# Nanobody mutations against a Corynebacterium glucosyl-3-phosphoglycerate synthase

The target is glucosyl-3-phosphoglycerate synthase from Corynebacterium, and the binder is a nanobody. The site combines a strand, short helical stretches and adjoining loops, and presents both charged and nonpolar side chains. All structures and binding effects described here are computed; none have been measured.

Target sequence: MISVVIPALNEQDTVADVVALALRSSAEEVIVIDADSTDATAQRASQAGARVVNWRDAHPLPPKKGKGESLWRGVQVARGDVVVFLDADLSQVHPEIVEILTQPFADPKVQLVKANYSRPMADGSEGGRVTALLARPLLKLCVPELAHVRQPLGGEYAIRRETALRLAFISDYGVEVGLLIDVARAFGPEAIAEVEAGVRTHRNRSVKELEHTAEQVAATILGRVGYPGIALEQREPVEGEAPDQSTDFRPDAAGFGKDKGAACSQ

Starting nanobody: QVQLVESGGGLVQPGGSLRLSCVDSRSISNILSRNWYRQAPGKERELVAALYDTGVTYYADSVKGRFTISRDNAKNTVYLQMRDLKPEDTAVYYCNLLSIGSGGGAPWGQGTQVTVSS

This is the structural model for those sequences.
């Protein structure tokens, strides 16, 4: 059973197309988590056929700022055993992205599936610059078991719902790399699969927008490896129905962010 | 129109147990979660527990391991089983619902008083 979760904030120009893509897939439900958009995002997602849930309705706690908050809420209202995340601002993506992201879960050891894009946009799209200049170098130094991941910040990925409920979610743009690190440390790097998904296109970002993203990504990686003085805005794991109350795959609270002898020492 | 009726409160000694009940009307569609809140004198109302339509539960840190939320769909009732009660659990307990379009909450009922004292 597959749920697609689309976090949305002021993406009226693209959200309907992303919803339509997801509805043509094998997913049993398509959920848009609307983070109080002020434009026509919620209306256009609903008209396209998505189950639109305002983030204030998705959880009784007041929402924290950011994309990761919407994902954390989306996982809780989703019914699928596998949750596929798609960004609301996609203008071009592989038409079978949902199937490509979900096929590797046939292996029960796989916990998270990342989409790889063989040709990032030439003008240095948001994921291309922060990924190339910050995220990948910092992972190589601090979390070398993830040095091979090509798109650590990509917003198109899938995760087992049961696992997602047991992970912390960085509330904003660090959420993708935070989940990636946490899955690798809880289950090993082999629990992360990568699939080829062709070309991904989204709108260009200003240097100021990239700076904000870079700051959050750096803080997330450094905080996960235990650098002092890093304060992370995040949601702690949700306590759901545990399938096995005696075996929790989460490490103890001291297990995340340990230095593994990489060049990035504490 | 939603009408929520809380019951099961009372006076109990520290370490005791109570089971709260909340009967809802069946007029609300698209329910996402059923929730318990509490409000102690002079304090803001706080979320205690939530039970999602999907079966996922949430508990505030102060009650984890002591409180259990459950439902009986045949009776349209949500329960809060409280064990190992402490004086700081003294409050009026409220239930509510989240649904699509609720704006972060449904109308509050009158609540049920829980008092933990020797």
């Amino acid at each position: 059973m597959i749920s697609v979760v689309i976090p949305a904030l002021n993406e009226q120009d693209t959200v309907a197309d992303v919803v339509a893509l997801a509805l043509r897939s094998s997913a049993e439900e398509v959920i848009v988590i609307d983070a109080d958009s002020t434009d026509a995002t919620a209306q256009r997602a609903s008209q396209a056929g998505a189950r639109v849930v305002n983030w204030r309705d998705a959880h009784p706690l007041p929402p924290k700022k950011g994309k990761g908050e919407s994902l954390w809420r989306g996982v809780q209202v989703a019914r699928g055993d596998v949750v596929v995340f798609l960004d609301a601002d996609l203008s071009q993506v592989h038409p079978e992205i949902v199937e490509i992201l979900t096929q590797p879960f046939a292996d029960p050891k796989v916990q998270l599936v990342k989409a790889n894009y063989s040709r990032p946009m030439a003008d240095g799209s948001e994921g291309g610059r922060v990924t190339a200049l910050l995220a990948r170098p910092l992972l190589k130094l601090c979390v070398p078991e993830l040095a091979h991941v090509r798109q650590p910040l990509g917003g198109e990925y899938a995760i087992r719902r049961e696992t997602a409920l047991r992970l912390a979610f960085i509330s904003d743009y660090g959420v993708e790399v935070g989940l990636l690190i946490d899955v690798a440390r809880a289950f090993g790097p082999e629990a992360i699969a990568e699939v080829e998904a062709g070309v991904r296109t989204h709108r260009n970002r200003s240097v100021k927008e990239l700076e904000h993203t870079a700051e959050q990504v750096a803080a997330t990686i450094l905080g996960r490896v235990g650098y002092p003085g890093i304060a992370l805005e995040q949601r702690e794991p949700v306590e759901g129905e545990a399938p096995d109350q005696s075996t929790d795959f989460r490490p103890d609270a001291a297990g995340f962010g340990k230095d593994k002898g990489a060049a990035c020492s504490q | 129109q939603v009408q929520l009726v809380e019951s099961g409160g009372g006076l109990v000694q520290p370490g005791g147990s109570l089971r709260l009940s909340c009967v809802d009307s069946r007029s609300i569609s698209n329910i996402l979660s059923r929730n318990w809140y509490r409000q102690a004198p002079g304090k803001e109302r706080e979320l205690v527990a939530a039970l999602y339509d999907t079966g996922v539960t949430y508990y505030a840190d102060s009650v984890k391991g002591r409180f259990t939320i459950s439902r009986d769909n045949a009776k349209n009732t949500v329960y809060l089983q409280m064990r190992d009660l402490k004086p700081e659990d003294t409050a009026v307990y409220y239930c509510n619902l989240l649904s699509i379009g609720s704006g972060g909450g449904a109308p509050w009922g009158q609540g049920t008083q829980v008092t933990v004292s020797s």

Residues are numbered sequentially along each chain, without an antibody numbering scheme. In the starting model, the nanobody's CDR3 loop hydrogen bonds to target Asp57, several of its side chains surround target His59, Pro60 and Leu61, and its CDR2 reaches target Gln76, Val77, Arg79 and Arg161. Each trial makes one mutation in the reference, the best design so far, and is compared with it.

## Trial 1: Ser102 to Tyr

Binder Ser102, in CDR3, hydrogen bonds to target Asp57. With tyrosine in its place the design ranks lower, and no reliable binding arrangement emerges. Both residues carry a hydroxyl, but tyrosine holds it at the far end of a ring, probably too distant to serve the same carboxylate. Serine stays.

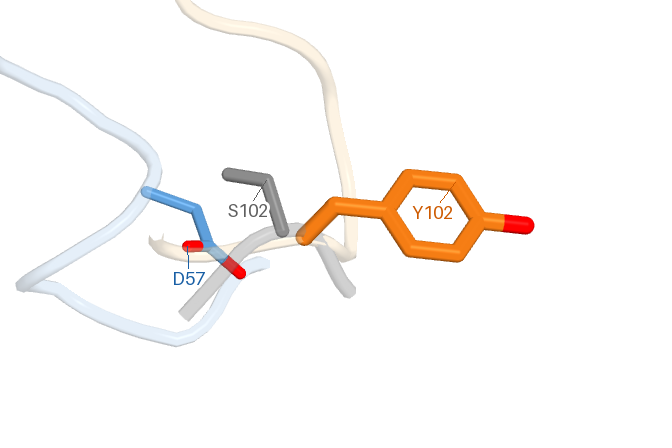
Ser102 to Tyr near target Asp57, with the old side chain in gray, the new one in orange and target residues in blue. These views use one predicted model apiece and draw its polar contacts as dashes; the text counts only contacts that most of the models share.

## Trial 2: Gly103 to Arg

The next CDR3 residue, Gly103, bonds to target Asp57 through its backbone. Arginine is predicted to be harmless, with no clear gain. It preserves that bond, forms a salt bridge with target Asp36 and touches target Asn54. The cost of desolvating and ordering a long charged side chain may offset these additions. The reference keeps glycine.

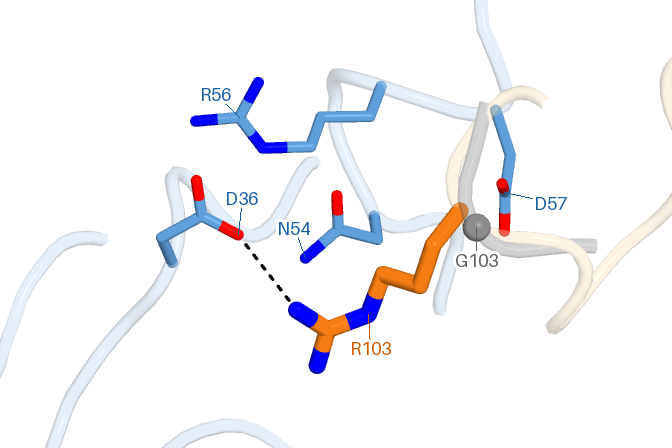
Gly103 to Arg, shown with target Asp36, Asn54, Arg56 and Asp57.

## Trial 3: Ile100 to Glu

Ile100 in CDR3 only grazes target Arg51, Val52 and Asp57. The glutamate variant is superior by the score and becomes the reference. Glu100 forms a salt bridge with target Arg51 and rests against target Val53. A plausible reading is that its carboxylate complements the arginine while its methylene groups suit the valine.

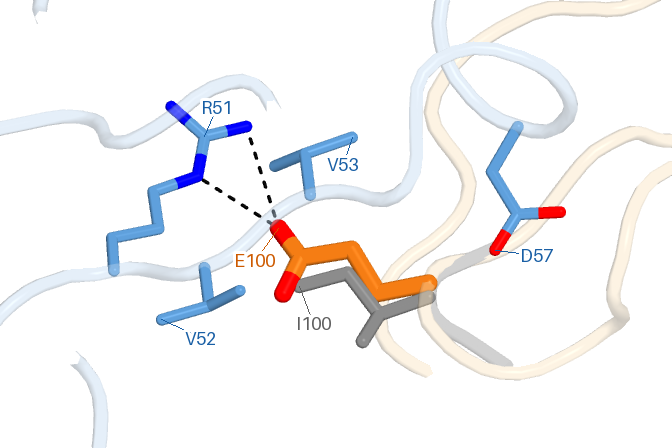
Ile100 to Glu beside target Arg51, Val52, Val53 and Asp57.

## Trial 4: Ala106 to Gly

Ala106, late in CDR3, has no persistent contact with the target. Changing it to glycine leaves the ranking essentially unchanged. Glycine makes no lasting contact either, so the lost methyl group and added flexibility appear to matter little here. Alanine is retained.

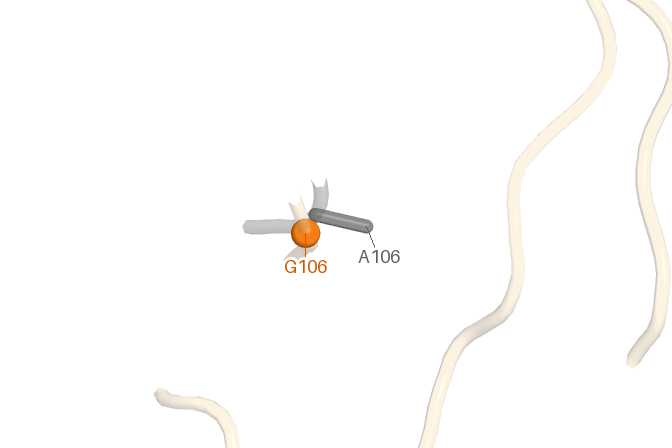
Ala106 to Gly, with no target residue close enough to be drawn.

## Trial 5: Glu100 to Tyr

In the reference, binder Glu100 pairs with target Arg51 and contacts Val53. Tyrosine is predicted to be very harmful and is discarded. The model cannot place this variant on the target with confidence. Charge loss alone seems an insufficient explanation, since the starting isoleucine is also neutral; the large, rigid ring may fit poorly beside the target strand.

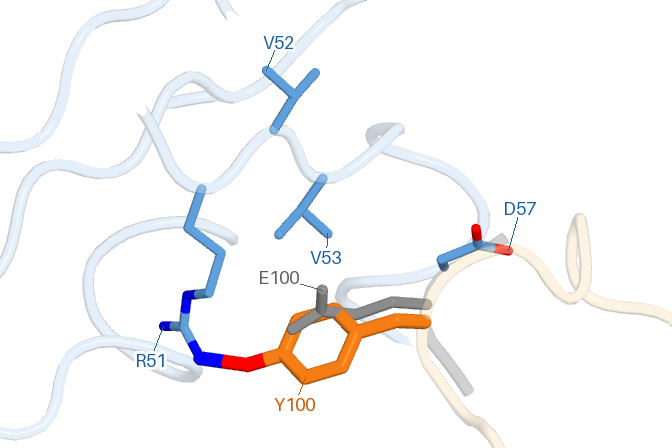
Glu100 to Tyr, shown with target Arg51, Val52, Val53 and Asp57.

## Trial 6: Glu100 to Val

Valine now replaces the same glutamate, the partner of target Arg51 and Val53. This variant ranks lower, so Glu100 remains. Val100 merely brushes target Val52 and Asp57, and in CDR2, binder Thr54 loses contact with target Val77. Valine lacks the charge to pair with the arginine and is probably too short to compensate through nonpolar contact.

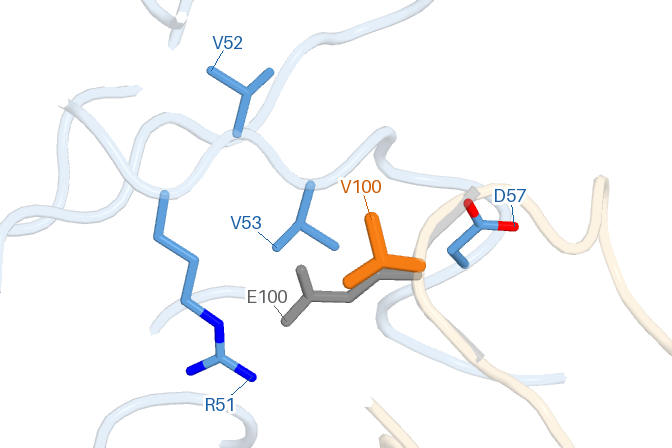
Glu100 to Val next to target Arg51, Val52, Val53 and Asp57.

## Trial 7: Ala50 to Trp

Ala50, in CDR2, sets its methyl group against target Pro60. The tryptophan variant is inferior by the score and is not kept. Its indole touches both His59 and Pro60 of the target. Nearby, binder Tyr52 gains a hydrogen bond to target Gln76, while binder Thr54 loses contact with target Arg79. These changes suggest that CDR2 must readjust around the bulk, at a net cost.

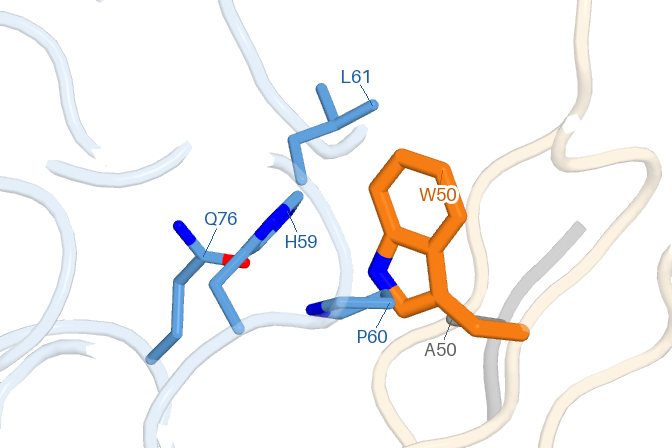
Ala50 to Trp among target His59, Pro60, Leu61 and Gln76.

## Trial 8: Leu98 to Trp

Leu98 of CDR3 lies against target His59 and Pro60. Tryptophan here ranks far lower, and the resulting complex is too uncertain for contacts to be assigned. The indole may need more room than this part of the target loop allows. The reference keeps leucine.

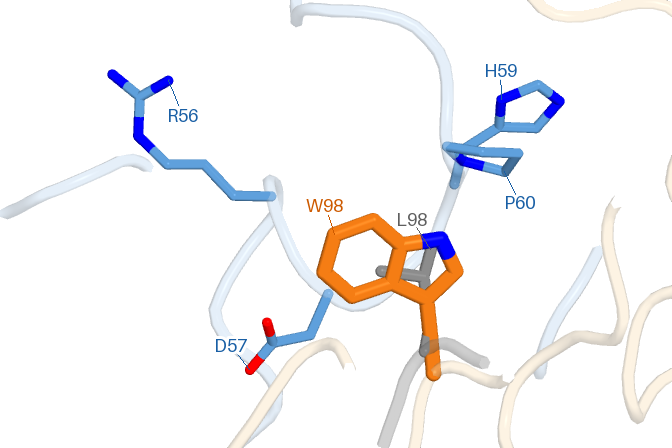
Leu98 to Trp, with the variant overlaid on the earlier design's pose near target Arg56, Asp57, His59 and Pro60.

## Trial 9: Ala50 to Arg

Binder Ala50, which touches target Pro60, is next changed to arginine. The mutation is predicted to be strongly harmful, and no dependable binding geometry is found. Like tryptophan, arginine probably crowds the proline, and it also brings a charge to a largely nonpolar contact. Alanine stays.

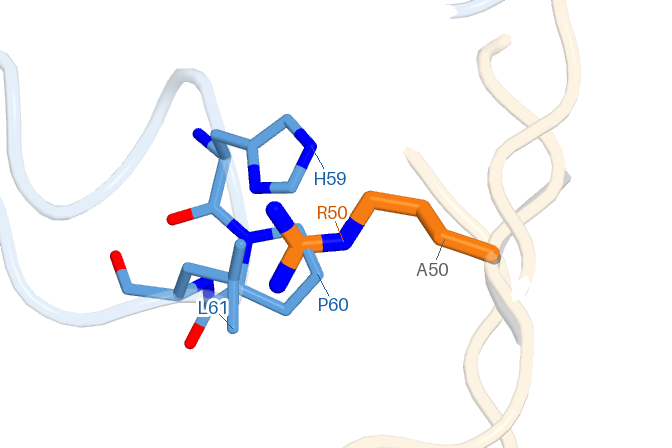
Ala50 to Arg, with the variant superimposed on the earlier design's pose beside target His59, Pro60 and Leu61.

## Trial 10: Asn35 to Leu

Asn35 in CDR1 is another binder residue in contact with target Pro60. Leucine is far inferior by the score and is dropped. The variant has no well-defined placement on the target. A nonpolar residue might seem a natural partner for proline, and the contacts do not explain the result; the flat, polar amide may help organize the nanobody's own surface.

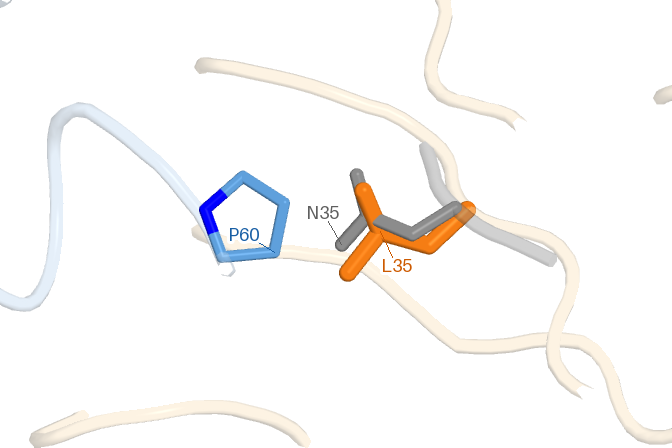
Asn35 to Leu facing target Pro60.

## Trial 11: Leu98 to Tyr

Tyrosine replaces binder Leu98, the neighbor of target His59 and Pro60. The design ranks lower, leaving the reference as it is. Tyr98 keeps both contacts and also reaches target Asp57, so touching more of the target is not sufficient. Together with the tryptophan result, this suggests that a compact aliphatic side chain fits better than an aromatic ring.

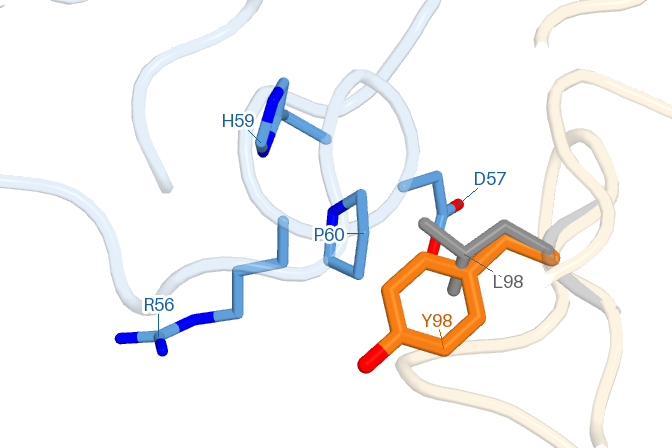
Tyr replacing Leu98, shown with target Arg56, Asp57, His59 and Pro60.

## Trial 12: Ser33 to Thr

Ser33 in CDR1 makes only glancing contact with target Pro60. Threonine is predicted to be helpful and is carried forward. Its own contacts, with target Ala58 and Pro60, remain light, but binder Tyr52 gains a hydrogen bond to target Gln76 and binder Leu98 now touches target Asp57. The added methyl group may therefore act indirectly, by settling neighboring side chains.

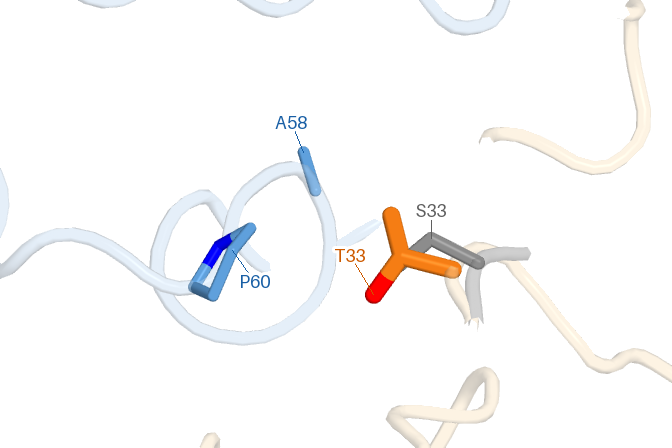
Ser33 to Thr near target Ala58 and Pro60.

## Trial 13: Leu32 to His

Leu32, also in CDR1, leans against target Asp57. The histidine variant ranks far lower and is set aside. His32 hydrogen bonds to target Arg51 and touches Val53 and Asp57. However, binder Glu100 loses target Val53, binder Ser102 loses its backbone bond to target Asp57, and binder Thr54 loses target Val77. The ring seems to gain its contacts by disturbing established ones, particularly in CDR3.

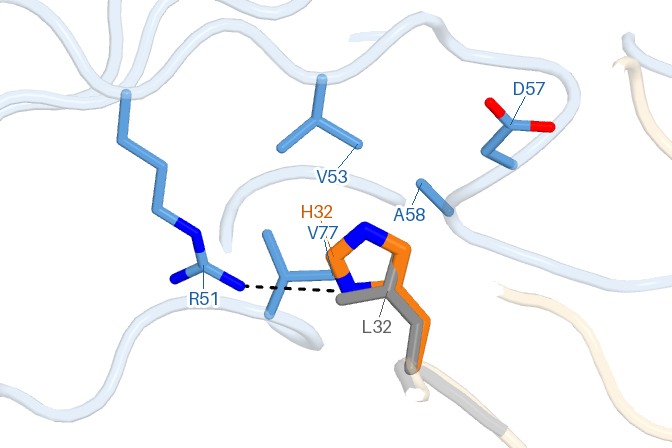
Leu32 to His amid target Arg51, Val53, Asp57, Ala58 and Val77.

## Trial 14: Gly101 to Pro

Gly101 in CDR3 makes a backbone hydrogen bond to target Asp57. Proline is predicted to be harmful, and glycine is retained. The nanobody shifts on the target, and Pro101 holds no lasting contact. Binder Ser102 and Gly103 also lose their backbone bonds to Asp57, and binder Glu100 leaves target Val53. Proline has no amide hydrogen and restricts the backbone, which likely disrupts the turn around the carboxylate.

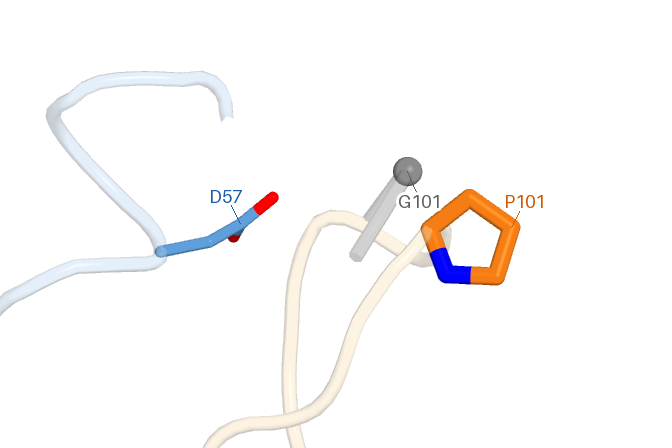
Gly101 to Pro beside target Asp57.

## Trial 15: Tyr52 to Leu

Tyr52 in CDR2 contacts target Ala58, His59, Gln76 and Val77, with hydrogen bonds to the Ala58 backbone, His59 and Gln76. The leucine variant is far superior by the score and becomes the reference. Leu52 touches just His59 and Gln76, without hydrogen bonding. Binder Val56 gains contact with target Gln76, while binder Leu98 loses target His59. The contacts alone do not account for so large a gain. The smaller side chain may let CDR2 seat more comfortably, or avoid the cost of burying a hydroxyl.

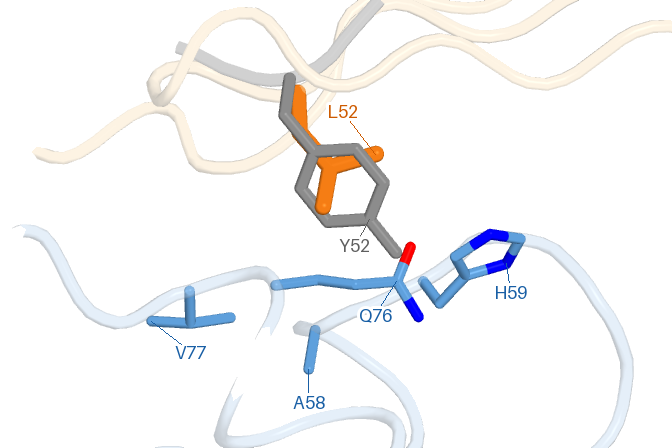
Tyr52 to Leu among target Ala58, His59, Gln76 and Val77.

## Trial 16: Leu32 to Trp

Binder Leu32, still against target Asp57, is changed to tryptophan. This design is inferior by the score, so leucine stays. Trp32 contacts target Val53 instead of Asp57, and binder Gly101 loses its backbone bond to that aspartate. As with histidine, a ring here appears to interfere with the hold of CDR3 on Asp57.

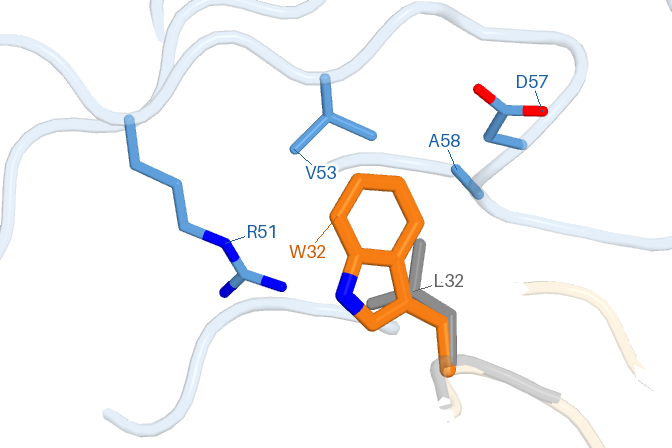
Leu32 to Trp, with the old binder overlaid on the new pose near target Arg51, Val53, Asp57 and Ala58.

## Trial 17: Glu100 to Ile

Binder Glu100, which contacts target Arg51 and Val53 and forms a salt bridge with the former, reverts to isoleucine. The two designs rank about equally, and the reference keeps glutamate. Ile100 again only skims target Arg51, Val52 and Asp57, and binder Val56 loses contact with target Val238. The advantage of glutamate seen in trial 3 thus seems to depend on context, perhaps mattering less once Thr33 and Leu52 are present.

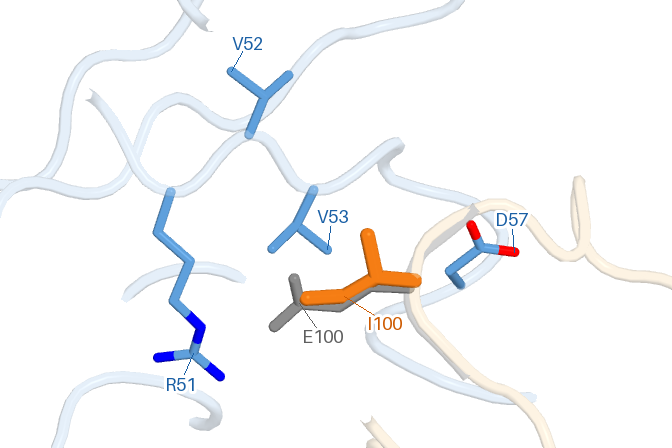
Glu100 to Ile, shown with target Arg51, Val52, Val53 and Asp57.

## The final design

The best design is the reference established in trial 15. It carries Ser33 to Thr, Tyr52 to Leu and Ile100 to Glu, ranks far higher than the starting nanobody, and has a confidently predicted interface.

Final nanobody: QVQLVESGGGLVQPGGSLRLSCVDSRSISNILTRNWYRQAPGKERELVAALLDTGVTYYADSVKGRFTISRDNAKNTVYLQMRDLKPEDTAVYYCNLLSEGSGGGAPWGQGTQVTVSS

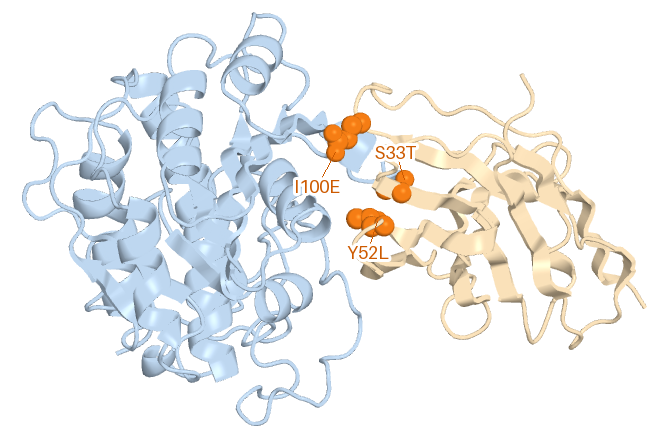
The final complex, with the target in pale blue, the binder in pale orange and the side chains that differ from the start as orange spheres.

## What the predictions favor at this site

Target Asp57 anchors CDR3 through backbone hydrogen bonds from binder residues 101 to 104 and the hydroxyl of Ser102. The predictions favor glycine at 101, serine at 102 and leucine at nearby 32. Proline at 101, tyrosine at 102 and rings at 32 are best avoided, whereas position 103 tolerates arginine.

Target Pro60 is surrounded by binder Thr33, Asn35, Leu47, Ala50 and Leu98, with Tyr58 covering target His59 and Leu61. Modest side chains are favored: threonine over serine at 33, asparagine over leucine at 35, alanine over tryptophan or arginine at 50, and leucine over aromatics at 98.

Beside target His59 and Gln76, the predictions strongly prefer leucine to tyrosine at binder position 52. Binder Asp53 pairs with target Arg79, and binder Thr54 bonds to target Gln76 and Arg161, although neither position is tested. Facing target Arg51, position 100 suits glutamate, or isoleucine in the final background, while valine and especially tyrosine fare worse. Overall, the predictions favor compact side chains that preserve the bonds to Asp57 over bulky ones that merely add contacts.